# Tuning a nanobody against a DUF6922 protein

The target, a bacterial DUF6922 domain-containing protein: MQLSNTAFWDVDMAKMDEDQHADFIIARVFQYGLMSDIKAVIKHYDAQTINQALKNYRGLNRQTVNFAKVLGYL

The starting binder, a 118-residue nanobody: QVQLVESGGGLVQPGGSLRLSCVASGFTLGDYVDNWFRQAPGKEREFVAGVFVAFDFDYYADSVKGRFTVSRDDAKNTVYLQMNSLKPEDTGVYYCKRANLFTPYELWGQGTQVTVSS

The predicted pose of the binder on its target:
């Protein structure tokens, strides 16, 4: 999975693990990512994984919650 | 005023196929997402598939990936759900939904029954 650095300004992306950090990656991309990053996340993770990440993440802004609802993940 | 009307439901044997249609009457301006949801008796409505019109991007629930395909015919203002390799757990009322990406606008159809049984 290839992501831009747009949603990851405060971390070393080379140290991110797609499995161990899935909740963080999904939430950051949905909130701050480019549309290309969002498509990559949706293609890479199962819908249940995305749903759980967005349900569990505290501090999603209102626009991100609405966006996730429109797409059917919330 | 836009309305969504689903059709194409019915009774089918396991392993069979159906194609659902959702016809929108009128125009929807702006960016929107068309979704298919389903609801089995006694269960909550669940997401099935969606198409992101502005980005020509389709996506699916885990339980239907590889079996269902969503598509569009813009000239007919119609969204389709091609359902293959149907299973009894696919039984339910299928709804189409259109939601605007940037406003609280959303619209639901009345649903079409799909029954997968021997």
């Amino acid at each position: 999975m290839q992501l831009s650095n747009t949603a990851f300004w405060d971390v070393d992306m080379a140290k991110m693990d797609e499995d161990q950090h899935a909740d963080f990656i999904i939430a950051r991309v949905f909130q701050y990512g480019l549309m290309s990053d969002i498509k990559a996340v949706i293609k890479h993770y199962d819908a249940q994984t995305i749903n759980q990440a967005l349900k569990n993440y505290r501090g999603l802004n209102r626009q991100t919650v609405n966006f996730a609802k429109v797409l059917g993940y919330l | 005023q836009v309305q969504l009307v689903e059709s194409g439901g019915g009774l089918v044997q396991p392993g069979g196929s159906l194609r659902l249609s959702c016809v929108a009457s009128g125009f929807t301006l702006g960016d929107y997402v068309d979704n298919w949801f389903r609801q089995a008796p006694g269960k909550e409505r669940e997401f099935v598939a969606g198409v992101f019109v502005a980005f020509d991007f389709d996506y699916y629930a885990d339980s239907v990936k590889g079996r269902f395909t969503v598509s569009r015919d813009d000239a007919k203002n119609t969204v389709y759900l091609q359902m293959n390799s149907l299973k009894p757990e696919d039984t339910g009322v299928y709804y189409c939904k259109r939601a605007n990406l940037f406003t609280p606008y959303e619209l639901w159809g009345q649903g079409t029954q799909v029954t997968v049984s021997s």

The site includes the target's helical residues M35, K39, I42, K43, A47, F67, K69, V70 and L71, and its loop residues D46, G72 and Y73. Numbering runs sequentially along each chain, without an antibody scheme. All structures and binding effects here are computed, not measured in a laboratory.

Every swap is in the binder, and each mutant is compared with the parent, the best design so far.

## 1. F55A and K97L

What happens with F55A in CDR2 and K97L in CDR3?

Prediction: Binding is reduced. In the parent, F55 lies against target M35 and K39, while K97 grazes target K69 and V70. The mutant has no reliable pose, so losing the ring and losing the charge both remain possible causes.

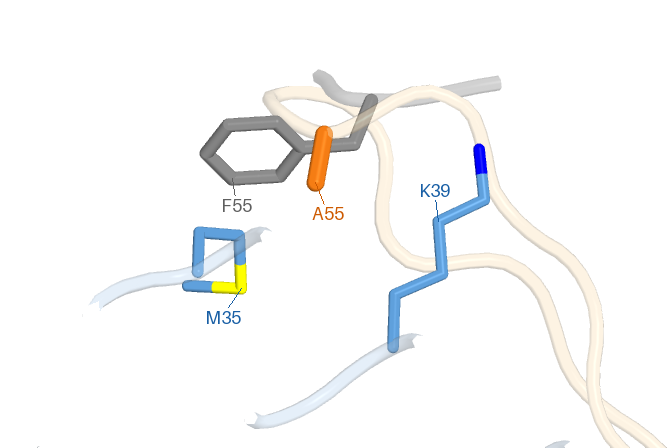
F55A near target M35 and K39, with the old side chain gray, the new one orange and target residues blue. Each close-up shows one of several predicted models, with close polar atoms joined by dashes; the text follows the consensus of the predictions, so the two can differ.

## 2. L29S and P104G

How do L29S in CDR1 and P104G in CDR3 fare?

Prediction: Binding is greatly improved. Position 29 makes no lasting contact either way, and G104 only brushes target V70. Elsewhere, binder N35 moves its hydrogen bond from the target's V70 backbone to that of L71. Framework F37 gains target G72, and F47 takes over target A47 from D62. Glycine's flexibility may let the binder settle differently, though neither swap is isolated. This mutant becomes the parent.

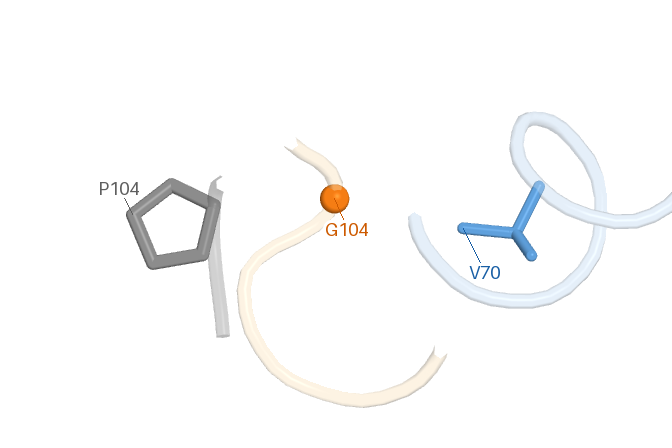
P104G beside target V70.

## 3. F57Y and Y59L

What if CDR2 takes F57Y and Y59L?

Prediction: Binding is sharply reduced, and no convincing pose emerges. The parent's F57 rests on target K39, I42 and K43. Its Y59 covers target I42, L71 and Y73 and hydrogen-bonds to the L71 backbone. Leucine cannot form that side-chain bond, and the hydroxyl added at 57 may also fit poorly.

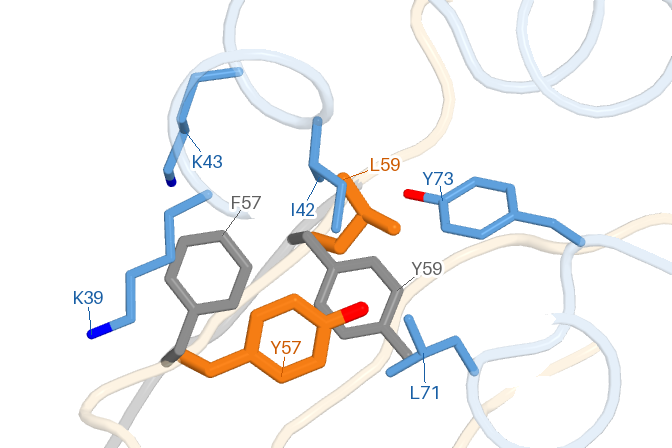
Y59L and F57Y laid onto the parent's pose, with target K39, I42, K43, L71 and Y73.

## 4. N35L and K97R

What follows from N35L in CDR1 and K97R in CDR3?

Prediction: Binding is much reduced. L35 packs against target L71 but loses asparagine's hydrogen bond to it. R97 keeps lysine's bond to the target's K69 backbone and adds one to V70. Binder D62 regains target A47, while V33, F37 and F47 lose target L71, G72 and A47, respectively. An extra hydrogen bond apparently cannot offset the disturbance around it.

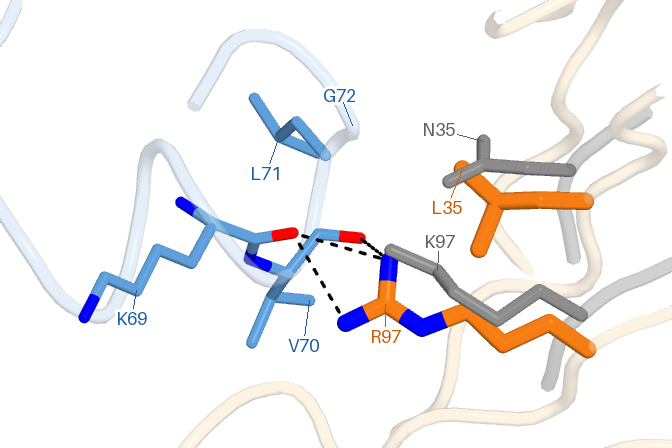
K97R and N35L with target K69, V70, L71 and G72.

## 5. F52L and F55G

Where do F52L and F55G, both in CDR2, leave the design?

Prediction: Binding is essentially unchanged, so the parent stays. F52 packs against target M35, F67 and L71, whereas L52 only skims M35, K39 and L71. G55 gives up the contact with target M35. Neither ring seems essential here, which shifts suspicion in mutant 1 toward K97L.

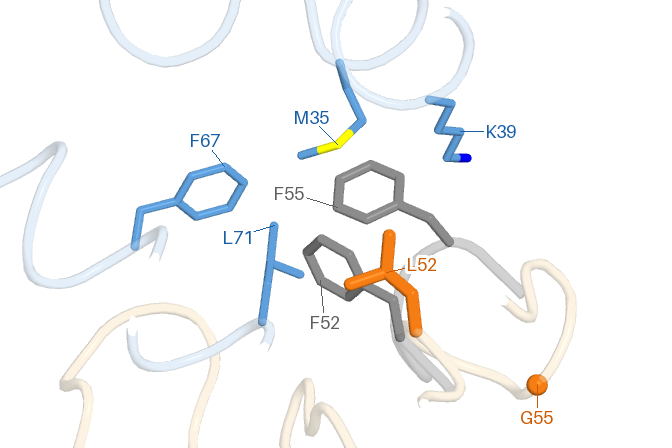
F52L and F55G with target M35, K39, F67 and L71.

## 6. F55Y and F57I

And if CDR2 carries F55Y with F57I?

Prediction: The pair leaves binding about the same. Y55 still meets target M35, while I57 keeps target K39 but lets go of I42 and K43. Binder D56 gains a salt bridge and a backbone hydrogen bond with K39, and D62 bonds to target A47. Binder F37 and F47 lose their packing, so gains and losses may cancel.

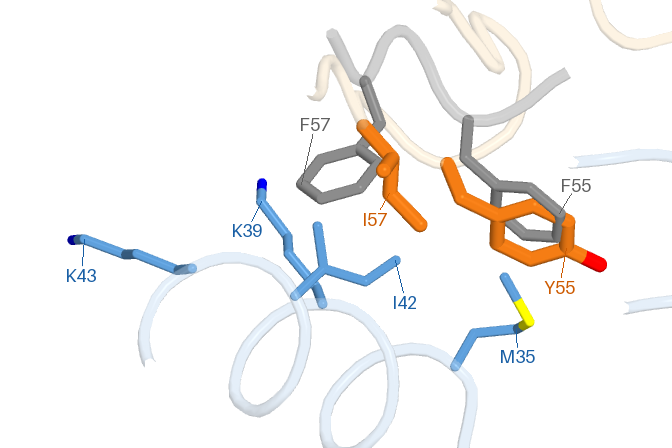
F57I and F55Y with target M35, K39, I42 and K43.

## 7. F52L and Y59N

What does F52L do alongside Y59N?

Prediction: Binding is strongly reduced, with no dependable pose. Since mutant 5 tolerates L52, Y59N is the likelier cause. Asparagine can form hydrogen bonds, but it is probably too short to reach the target's L71 backbone and cover I42 and Y73 as tyrosine does.

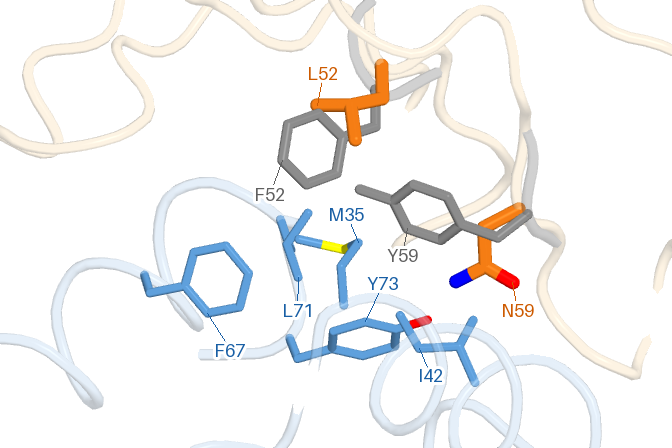
Y59N and F52L laid onto the parent's pose, with target M35, I42, F67, L71 and Y73.

## 8. G30S and F52S

How does G30S in CDR1 combine with F52S?

Prediction: Binding is reduced. Position 30 has no stable contact before or after, and S52 abandons target M35, F67 and L71. Binder F55 picks up F67 as L101 loses it. Thinner hydrophobic cover could matter, but so could replacing a flexible glycine.

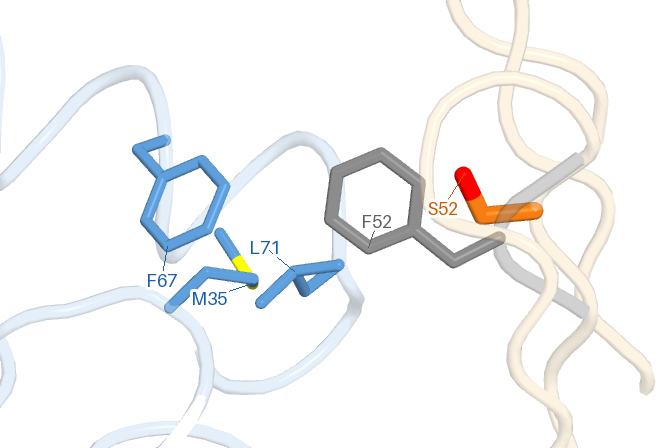
F52S with target M35, F67 and L71.

## 9. Y59V and L101E

What comes of Y59V together with L101E in CDR3?

Prediction: Binding is heavily reduced, and the pose is uncertain. Valine lacks the reach and hydroxyl that Y59 offers target L71. Glutamate puts a charge where L101 lies against the nonpolar ring of target F67. Either could be costly.

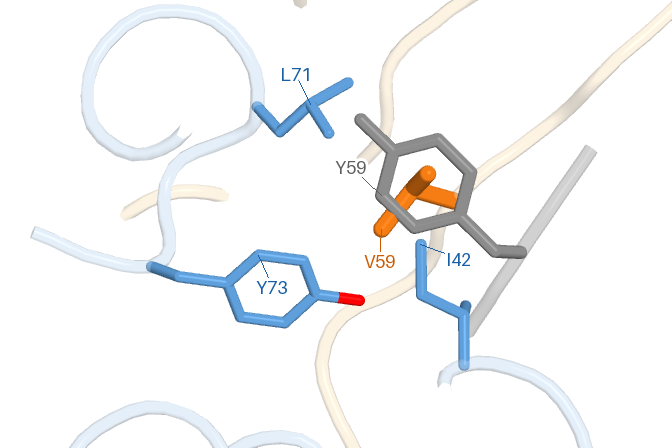
Y59V with target I42, L71 and Y73.

## 10. N35Y, F57H and Y59F

What about N35Y, F57H and Y59F at once?

Prediction: Binding is greatly reduced, without a trustworthy pose. The parent's N35 and Y59 both hydrogen-bond to the target's L71 backbone. Tyrosine at 35 is much bulkier, and phenylalanine at 59 lacks the hydroxyl, so both bonds are at risk. Histidine also brings polarity to the position facing target I42.

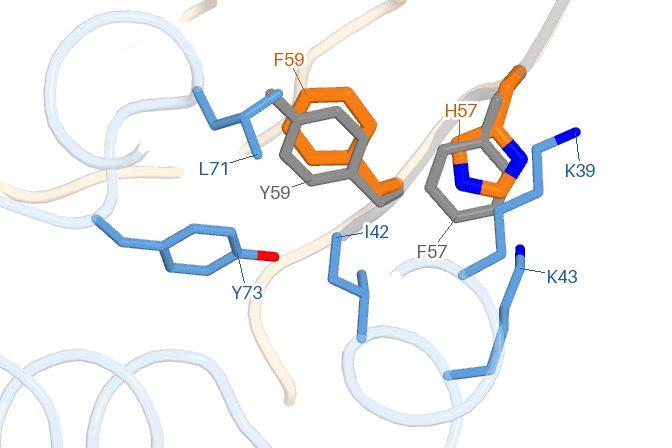
F57H and Y59F laid onto the parent's pose, with target K39, I42, K43, L71 and Y73.

## 11. F57Y and L101D

How does F57Y fare when paired with L101D?

Prediction: Binding is far reduced. No clear pose forms, even with Y59 intact. Aspartate seems a poor substitute for leucine against target F67, and the hydroxyl at 57 may crowd target K39, I42 or K43. Each swap echoes an earlier loss, but their effects cannot be separated.

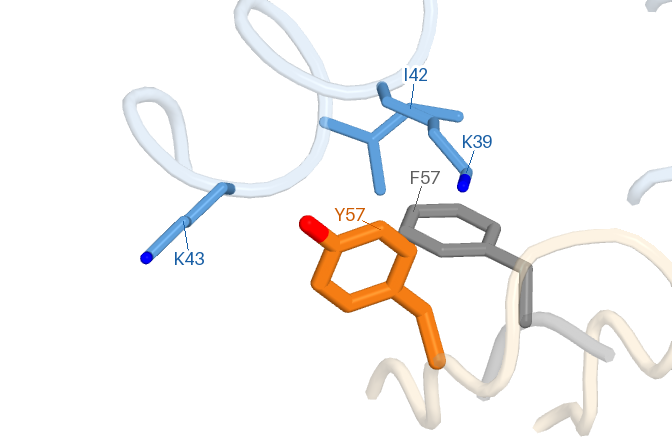
F57Y with target K39, I42 and K43.

## 12. F52R and Y59E

What do F52R and Y59E bring?

Prediction: They leave binding severely reduced and the pose unresolved. Two charges replace rings that cover the target's hydrophobic M35, I42, F67, L71 and Y73. Burying charges without partners is generally expensive, which may add to the cost of losing Y59.

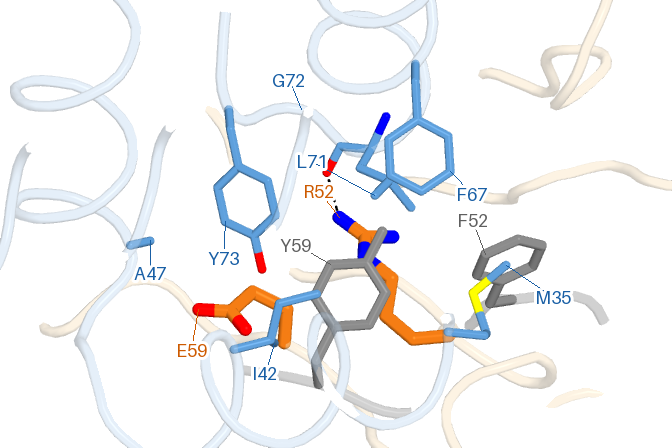
Y59E and F52R with target M35, I42, A47, F67, L71, G72 and Y73.

## 13. N35V, F57D and A99V

What is the effect of N35V and F57D, plus A99V in CDR3?

Prediction: Binding is much reduced, and the mutant finds no credible pose. V35 cannot make asparagine's bond to target L71, and V99 adds bulk where alanine meets target V70. D57 might pair with target K39 or K43, but nothing suggests that this repays the lost packing.

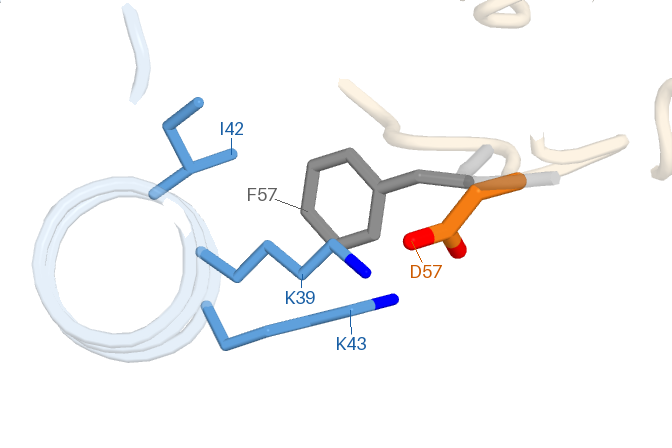
F57D laid onto the parent's pose, with target K39, I42 and K43.

## 14. N100H and L101V

What happens when CDR3 takes N100H and L101V?

Prediction: Binding is improved, making this the new parent. H100 grazes target V70, just as asparagine does. V101 leaves target F67 and also lightly touches V70. These contacts do not explain the gain, but they suggest that packing on F67 from position 101 is dispensable.

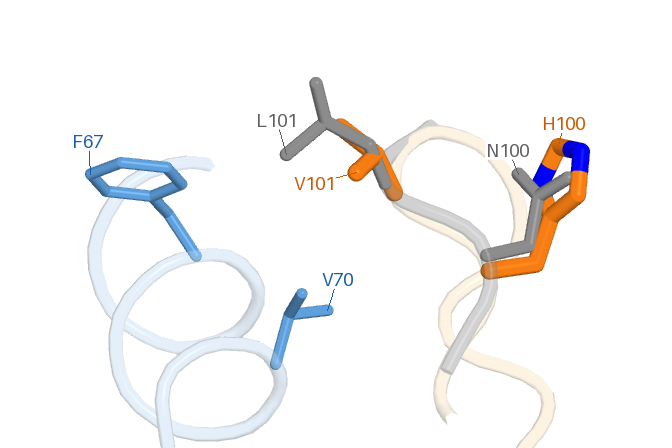
L101V and N100H with target F67 and V70.

## 15. N35Y and Y59F

How do N35Y and Y59F behave with F57 left in place?

Prediction: Binding is sharply reduced, with no firm pose. The loss seen in mutant 10 thus recurs without F57H. Both swaps alter a hydrogen-bond partner of the target's L71 backbone, suggesting that at least one of these side chains is needed.

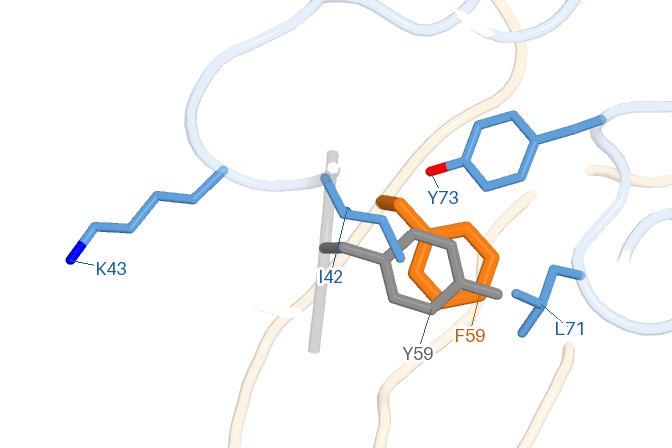
Y59F with target I42, K43, L71 and Y73.

## 16. F52S, A54Y and F57L

What if CDR2 receives F52S, A54Y and F57L?

Prediction: The trio gives improved binding and becomes the parent. S52 releases target M35, F67 and L71, and position 54 still has no lasting contact. L57 keeps only target K39 of the former ring's partners. However, binder F55 now extends over F67 and L71, and the D56 backbone hydrogen-bonds to K39.

F55 appears to inherit the role of F52. Because mutant 8 also carries F52S and is predicted to bind less well, that swap's value seems to depend on its companions.

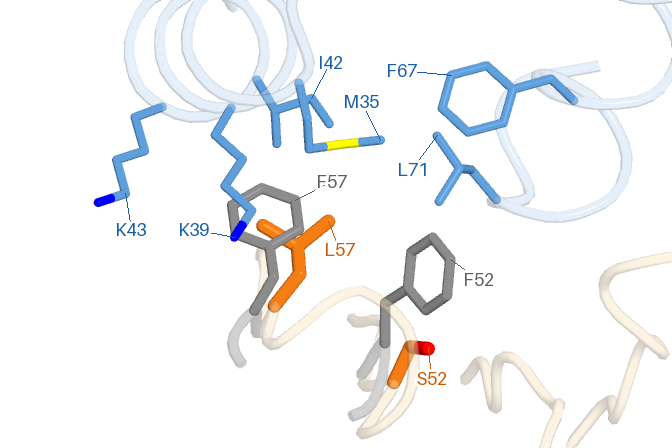
F57L and F52S with target M35, K39, I42, K43, F67 and L71.

## 17. F55P and G104P

What results from F55P and G104P?

Prediction: Binding is greatly reduced, and no reliable pose remains. The parent's F55 covers target M35, F67 and L71, and its backbone bonds to target K39. Proline removes that ring and restricts the loop. G104P, beside target V70, also reverses a swap from mutant 2, so either proline could be responsible.

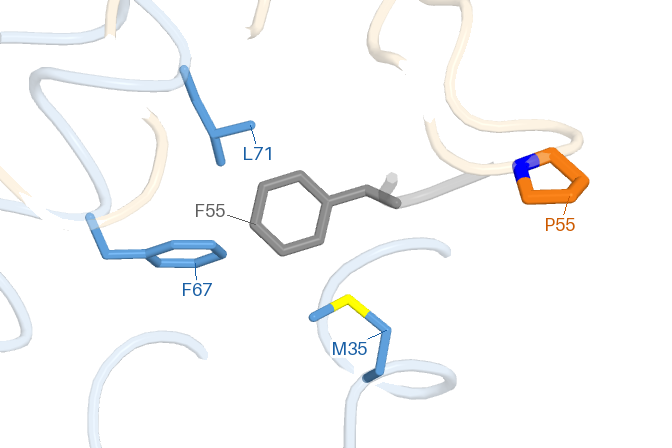
F55P laid onto the parent's pose, with target M35, F67 and L71.

## 18. H100N and Y105E

What do H100N and Y105E do in CDR3?

Prediction: Binding is effectively unchanged, and the parent stays. Position 100 brushes target V70 with either side chain, and position 105 makes no steady contact. This hints that L101V matters more than N100H in mutant 14, although Y105E clouds the comparison.

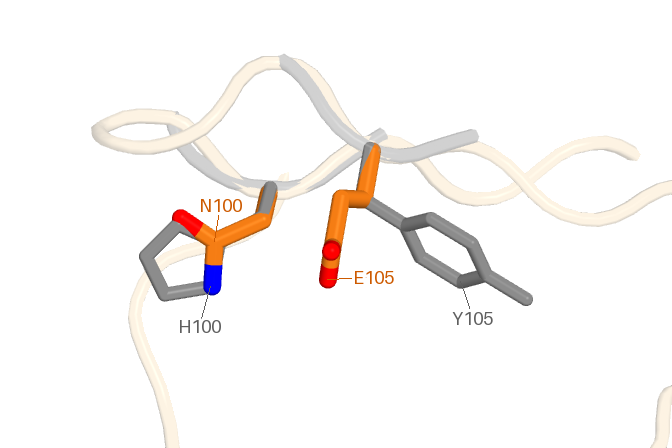
H100N and Y105E, with no target residue close enough to be drawn.

## What this target wants

The best design is mutant 16: QVQLVESGGGLVQPGGSLRLSCVASGFTSGDYVDNWFRQAPGKEREFVAGVSVYFDLDYYADSVKGRFTVSRDDAKNTVYLQMNSLKPEDTGVYYCKRAHVFTGYELWGQGTQVTVSS

It carries L29S, F52S, A54Y, F57L, N100H, L101V and P104G. Its modelled interface is confident, and predicted binding is greatly improved over the start.

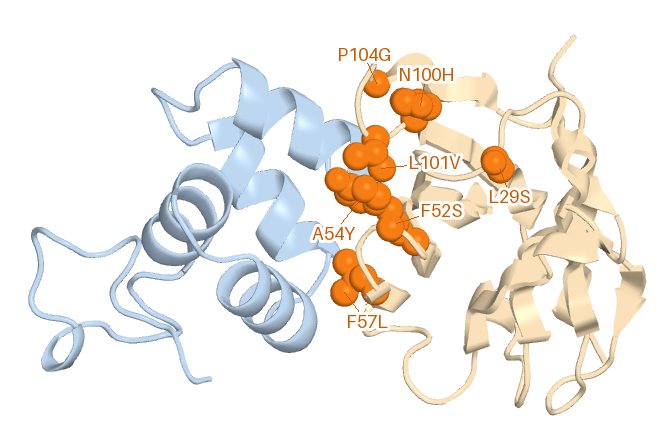
The final complex, with the target pale blue, the binder pale orange and side chains that differ from the start as orange spheres.

The predictions favor hydrogen bonds to the target's backbone, surrounded by hydrophobic packing. Binder N35 and Y59 both bond to target L71, and Y59 also covers I42 and Y73. Every mutant altering either has much lower predicted binding, though none tests one alone. Binder K97 bonds to target K69, small A99 meets V70, and V33 spans V70 and L71. Framework F37 and F47 rest on target G72 and A47.

In CDR2, the predictions favor an aromatic ring at 55 over target M35, F67 and L71 once position 52 is small. They also favor a nonpolar side chain at 57 against target K39, where leucine, isoleucine and phenylalanine all serve. In CDR3, the favored design has valine at 101 and glycine at 104.

The choices to avoid, all inferred from combined swaps, are replacing N35 or Y59, putting a polar or charged residue at 57, an acid at 101 or arginine at 52, and placing prolines at 55 and 104.